# Minibinder designs against a Catonella glutaredoxin domain-containing protein

Target: MITIYGSAMCPDCQNCKYNFDKYGVEYKFLDVHTNLQYLKEFLYHRDTNPVFDRLKKVYDICYPACIDEDGTVFTDWETYLRNKGLEPVYLA

Starting binder: SRKYKESMRKLIEKIAKEENDPDMKNILKLFKQGASEDKIISAIKNSSMSDSLKDFLIAFYKKFIRQ

Co-folded model of the target and the binder:
């Protein structure tokens, strides 16, 4: 089960959830705008994982932040799917 | 957009109350008054908040509010 930090209003998060639902990837979505504990957890990951370093330099918010069961952190959910042989589909 | 402005205001208000932080209260006041982007970002940068929270709030403003 993947833990996802982001916002329900963010299009990138909406596309990520749509694809994970479509392909049967199990996840839990934590909206950081509604809960300060989720925000604190998100910021900890954003601060401690090098995957976000380049994004932070250009003031990217870094949504969605995806945490796999083994602790692997990624934001590029498209590559995650492609590594499984699954092609991303985008909401119109 | 109005949805993102409301979301950011509510988040700032929640942080200001839980942390009892005068800098966050000042930023909330500026935001409610419709202060310019330059004033809001300057207030965030000059605050006593952690660099992590500053960077996040600036990113939020630029991505979702700057329209």
């Amino acid at each position: 089960m993947i833990t996802i930090y982001g916002s329900a209003m963010c299009p990138d998060c909406q596309n990520c959830k749509y694809n994970f639902d479509k392909y049967g990837v199990e996840y839990k979505f934590l909206d950081v705008h509604t809960n300060l504990q989720y925000l604190k957890e998100f910021l900890y990951h954003r601060d401690t994982n090098p995957v976000f370093d380049r994004l932070k330099k250009v003031y990217d918010i870094c949504y969605p932040a995806c945490i796999d069961e083994d602790g692997t952190v990624f934001t590029d959910w498209e590559t995650y799917l492609r590594n499984k042989g699954l092609e991303p589909v985008y909401l119109a | 957009s109005r949805k993102y402005k409301e979301s950011m205001r509510k988040l700032i208000e929640k942080i200001a109350k839980e942390e009892n932080d005068p800098d966050m209260k000042n930023i909330l006041k500026l935001f409610k008054q419709g202060a310019s982007e330059d004033k809001i970002i300057s207030a965030i940068k000059n605050s006593s908040m952690s660099d992590s929270l500053k960077d996040f709030l600036i990113a939020f403003y630029k991505k979702f509010i700057r329209q």

All structures and binding outcomes here were predicted by computation, not measured.

## 1. Y4I, E18F, A59W

In the starting binder, Y4 packed against target M9 and hydrogen-bonded to its backbone, E18 touched target L36, and A59 touched target Y59. Together the mutations were a probable large impairment. No reliable pose emerged; the lost hydrogen bond or the bulky tryptophan may have contributed. The starting binder remained the parent.

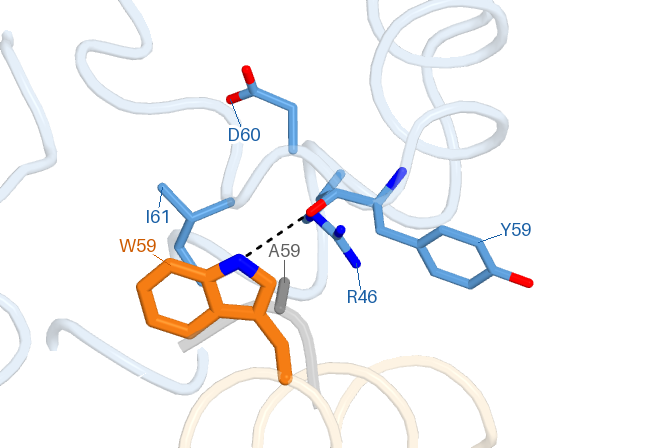
A59W near target R46, Y59 and I61, with the old side chain gray, the new one orange and target residues blue. Here and below, any dashes link polar atoms that lie close in one sampled model; a bond that most other predictions lack is treated as absent in the text.

## 2. L11Q, I12L, I15L

On the binder's first helix, L11 touched target L39, I15 touched target L36, and I12 had no steady contact. This variant was predicted to bind more tightly and became the parent. Q11 now met target M9 and H33, L15 spanned target H33, N35 and L36, and L12 stayed largely uninvolved. Broader coverage of the H33 loop may have outweighed lost hydrogen bonds from binder Y4 and S7.

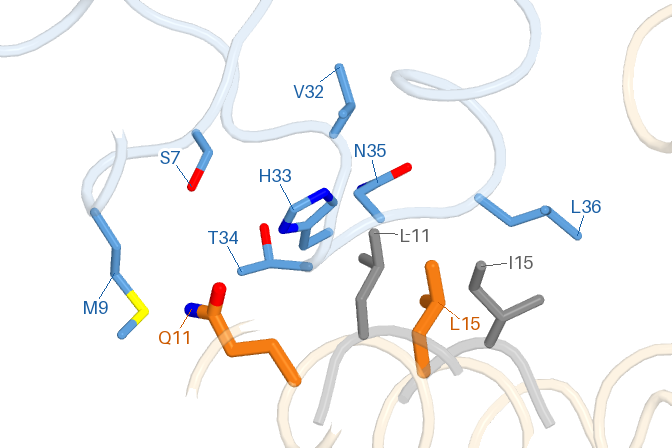
L11Q and I15L beside target M9, H33, N35 and L36.

## 3. L15F, A59D

Binder L15 lay against target H33, N35 and L36, and A59 against target Y59. The pair was classed as reducing predicted affinity and was dropped. F15 added target T34 and L39, and D59 formed a salt bridge with target R46. Binder M8 lost target H33 and other packing shifted, but the contacts did not clearly explain the decline.

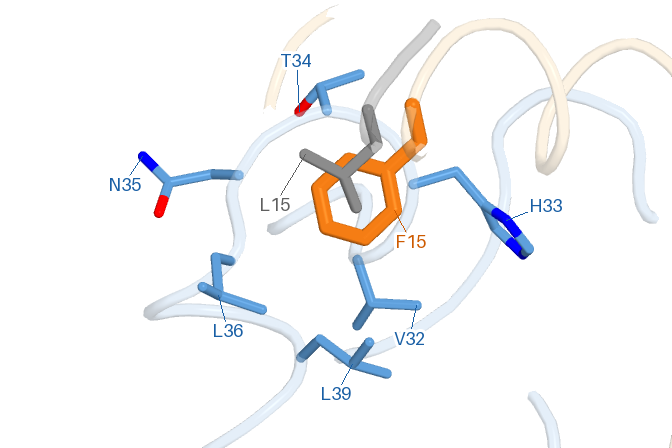
L15F among target H33, T34, N35, L36 and L39.

## 4. A59D, F64L

On the binder's fourth helix, A59 touched target Y59 and F64 touched target I61. These mutations boosted predicted binding, giving a new parent. D59 again paired with the positively charged target R46, L64 kept the I61 contact, and binder K62 gained a hydrogen bond to target Y59. The salt bridge plausibly helped, which would point to L15F as the liability in design 3, although neither design tested A59D alone.

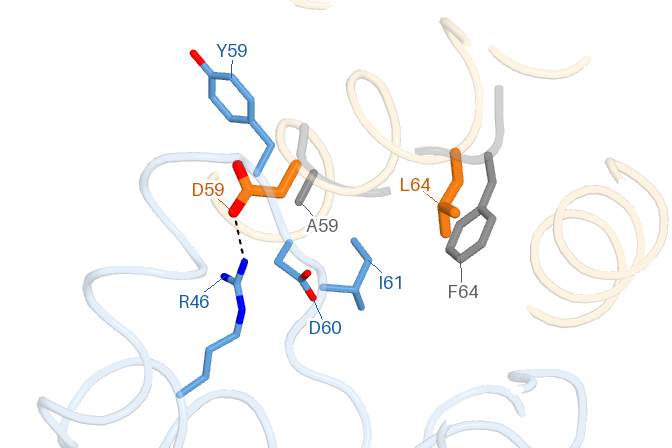
A59D and F64L near target R46, Y59 and I61.

## 5. M8Y, L53F, D55Y

Binder M8 packed against target S7, H33 and Y63, L53 touched target L43, and D55 grazed target R46. Under these mutations, predicted affinity fell sharply, and the parent stood. The complex could not be modelled with confidence, perhaps because three aromatic rings crowded the interface.

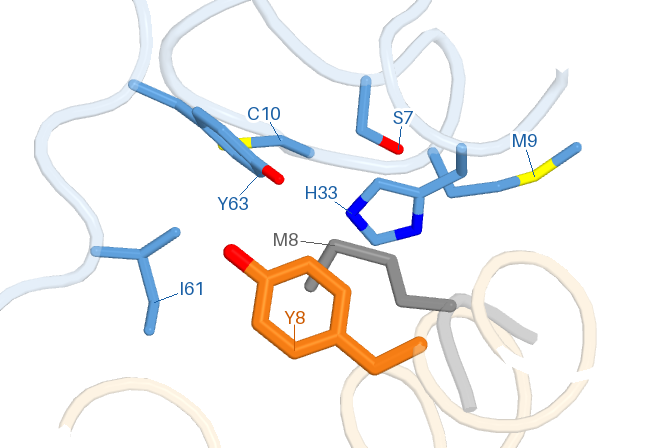
M8Y near target S7, H33 and Y63.

## 6. S7E, E18K, F56Y

Binder S7 touched target M9, E18 had no steady contact, and F56 sat against target L39, F42, L43 and I61. The combination was a probable improvement and became the parent. E7 stayed on target M9, and K18 only brushed target T34. Y56 kept L39, F42 and L43 while hydrogen-bonding to target H33 and Y63. Tyrosine likely suited this site by offering a ring to the hydrophobic patch and a hydroxyl to its polar edge.

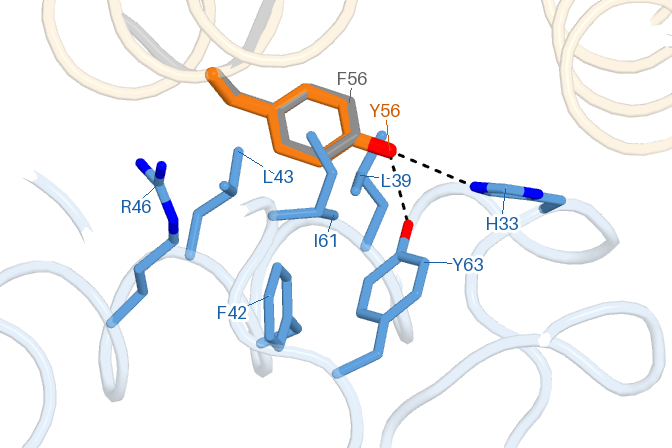
F56Y among target H33, L39, F42, L43 and Y63.

## 7. Y56F, I65K

Binder Y56 hydrogen-bonded to target H33 and Y63, while I65 had no steady contact. The variant was predicted to bind less tightly than the parent and was set aside. F56 retained the hydrophobic packing but lost both hydrogen bonds, and K65 remained unengaged. This supported a role for the hydroxyl, though I65K may also have mattered, since nearby binder residues 62 to 64 lost contacts.

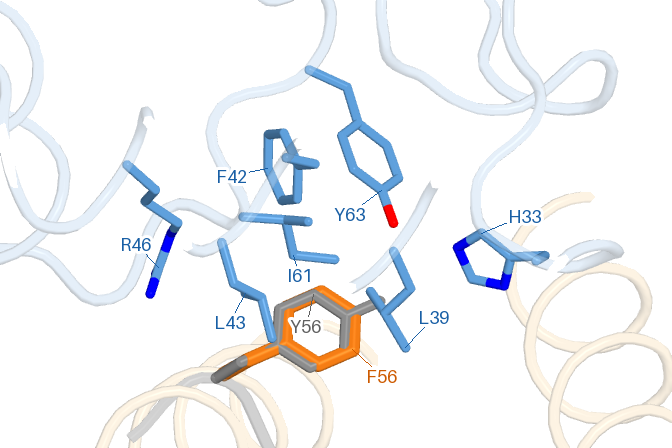
Y56F near target H33, L39, F42, L43 and Y63.

## 8. F60T, K62L

Binder F60 packed against target I61, and K62 both packed against and hydrogen-bonded to target Y59. The pair ranked as strongly affinity-reducing in the prediction, so the parent stayed. No dependable pose was found. Threonine offers less nonpolar surface and leucine has no side-chain hydrogen-bond donor, so either could have loosened the fourth helix's hold.

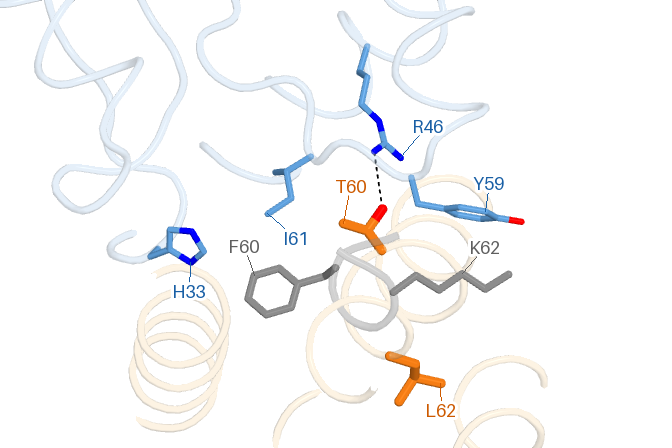
F60T and K62L near target Y59 and I61.

## 9. M8N, L15S

Binder M8 touched target S7, H33 and Y63, and L15 touched target H33, N35 and L36. The mutations greatly reduced predicted binding and were not kept. The pose was uncertain, possibly because shorter polar side chains removed packing from both sides of target H33.

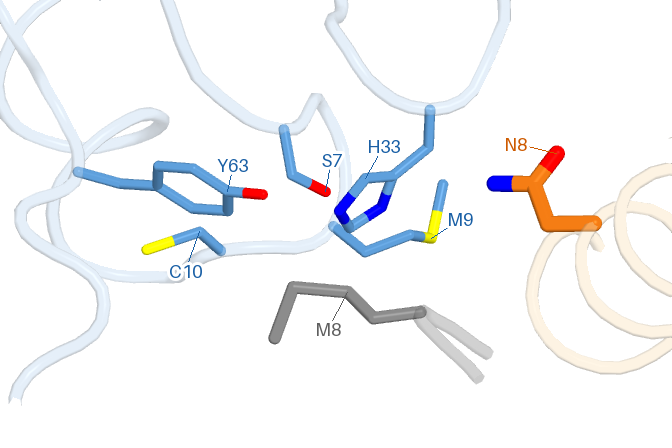
M8N near target S7, H33 and Y63.

## 10. E7L, F60E, K63L

Binder E7, F60 and K63 rested on target M9, I61 and Y59, respectively. With these mutations, computed affinity dropped steeply, and the parent was retained. In a shifted pose, L7 touched target M9 and H33, E60 hydrogen-bonded to target H33, and L63 moved to target I61. The new contacts apparently did not compensate for binder M8 losing target S7 and H33, or for replacing a hydrophobic ring with a charge.

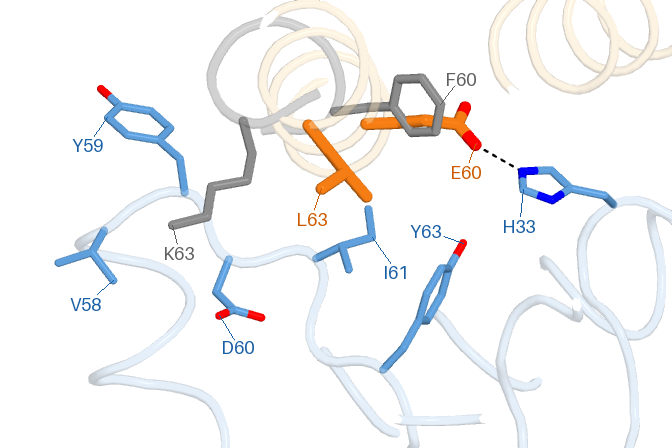
F60E and K63L near target H33, Y59 and I61.

## 11. M8P, Q11K

Binder M8 and Q11 both touched target H33, with M8 also reaching target S7 and Y63. The predicted effect was a severe impairment, leaving the parent unchanged. The binder could not be placed reliably. Proline lacks methionine's reach and may have distorted the first helix, but lysine's share could not be separated.

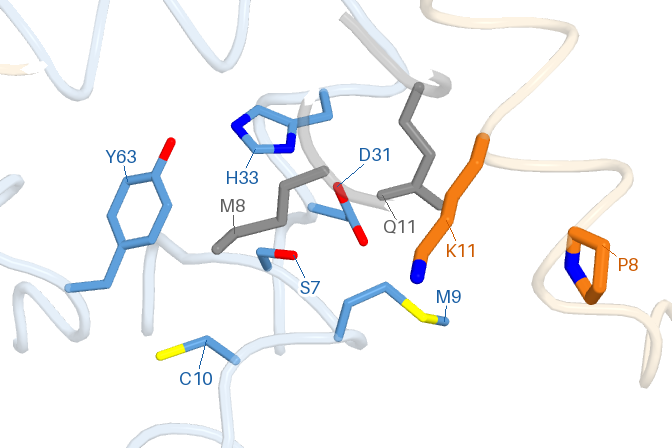
M8P and Q11K near target S7, D31, H33 and Y63.

## 12. E7R, L12F, E19S

Binder E7 touched target M9, L12 grazed target H33 and L39, and E19 touched target L36. This design was expected to bind far less tightly than the parent and was discarded. With no trustworthy pose, the cause stayed open among a charge reversal, added bulk and a shortened side chain.

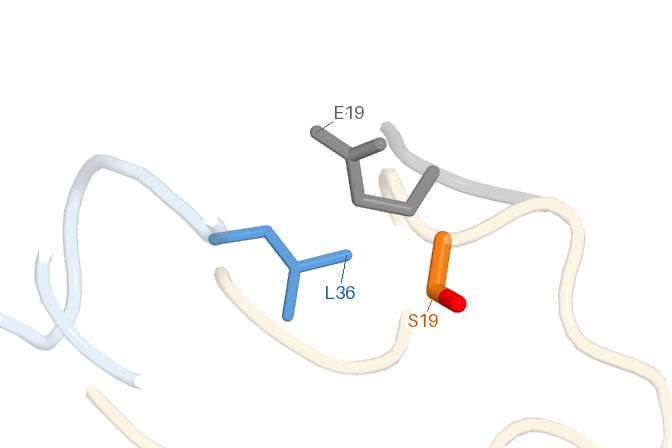
E19S beside target L36.

## 13. E7I, L15F, Y56H

Binder E7 touched target M9, L15 covered target H33, N35 and L36, and Y56 bridged the hydrophobic patch to target H33 and Y63. The prediction classed the trio as strongly affinity-reducing, and the parent stood. No convincing pose formed. Histidine probably could not match tyrosine's reach and packing, and L15F had already appeared in a weaker design.

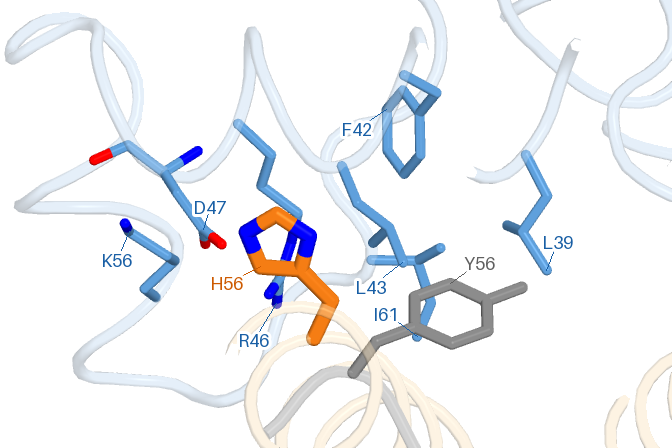
Y56H near target L39, F42, L43 and I61.

## 14. M8P, L53Y

Binder M8 packed against target S7, H33 and Y63, and L53 against target L43. The pair cut predicted binding heavily and was dropped. The binder took a different pose, with P8 making no steady contact and Y53 lying on target Y18, D21 and K22. Disrupting contacts on both helices may have made the original site untenable.

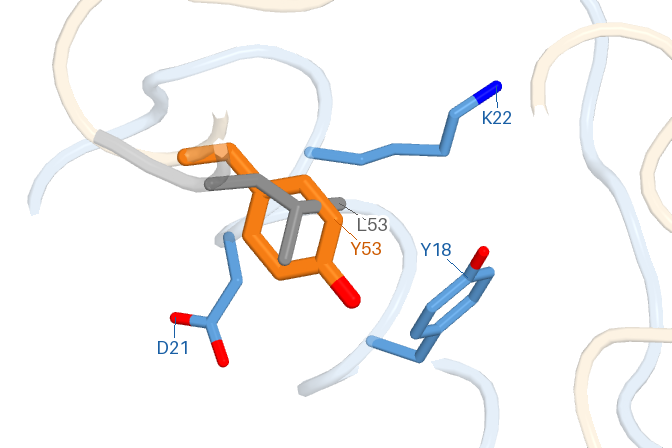
L53Y beside target Y18, D21 and K22.

## 15. Y4I, Q11K

Binder Y4 touched target P11, and Q11 touched target H33. Under these mutations, predicted affinity went far down, and the parent was kept. The modelled placement was unreliable. Losing the ring against proline or bringing a charge beside histidine could have been responsible; each mutation had appeared in another poor design, but never alone.

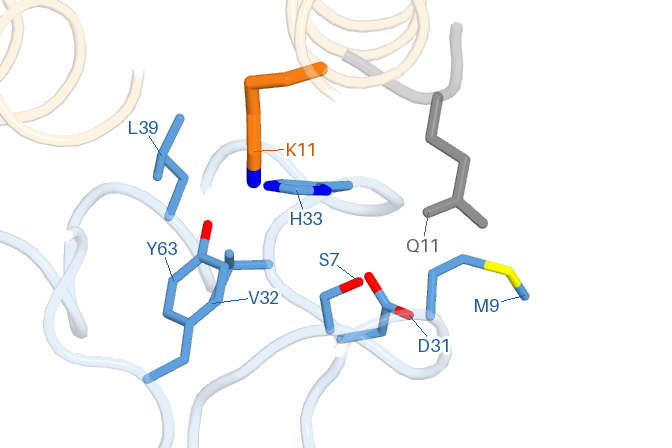
Q11K near target M9, D31 and H33.

## 16. E19H, D55S

Binder E19 touched target L36, while D55 made only glancing contact with target R46. This was a probable large impairment, and the parent stayed. No credible pose emerged, and such modest contacts did not explain the size of the loss. Removing two negative charges near target K40 and R46 was one possible cause.

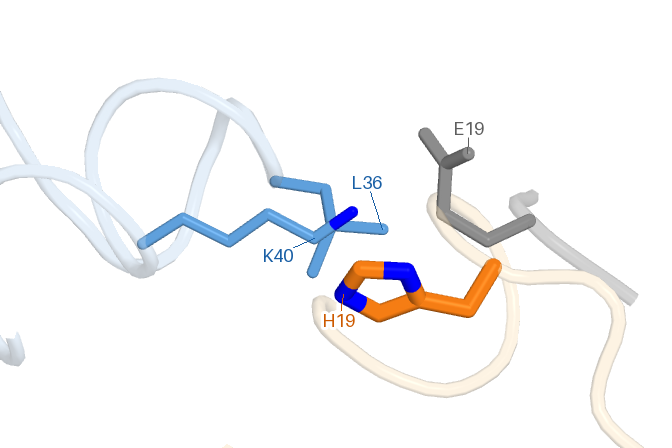
E19H near target L36 and K40.

## 17. Q11Y, F60Y

Binder Q11 packed against target H33, and F60 against target I61. The variant was predicted to bind much less tightly and did not replace the parent. Its pose was unresolved. A ring at binder position 11 may have crowded the H33 loop, or the hydroxyl at 60 may have lacked a partner.

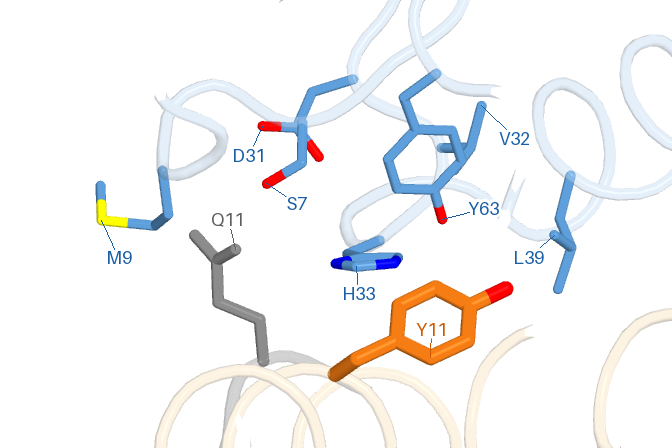
Q11Y near target M9, D31 and H33.

## The best design

Design 6 was the best overall, with a confidently modelled interface and far better predicted binding than the start. It carried S7E, L11Q, I12L, I15L, E18K, F56Y, A59D and F64L.

Sequence: SRKYKEEMRKQLEKLAKKENDPDMKNILKLFKQGASEDKIISAIKNSSMSDSLKDYLIDFYKKLIRQ

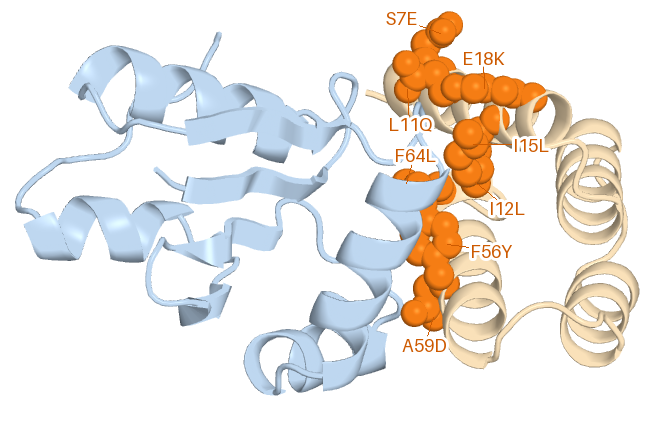
The final complex, with the target pale blue, the binder pale orange and side chains that differ from the start as orange spheres.

## What the target wants

The predictions favored a grip by two helices. On the fourth, they favored tyrosine at binder position 56, packing on target L39, F42 and L43 and hydrogen-bonding to target H33 and Y63. Around it, they favored an acid at binder 59 for target R46, hydrophobic binder L53 for target L43, binder F60 and L64 for target I61, and binder K62 and K63 along target Y59.

On the first helix, they favored flexible binder M8, neutral polar Q11 and aliphatic L15 around target H33. Binder Y4, E7 and E19 completed the interface at target P11, M9 and L36, respectively.

The predictions disfavored designs that replaced binder M8 or F60, put lysine or tyrosine at 11, put phenylalanine or serine at 15, or enlarged L53 to an aromatic. Every design changed several residues, so these preferences remained inferences from combinations. Extra contacts alone did not ensure better predicted binding.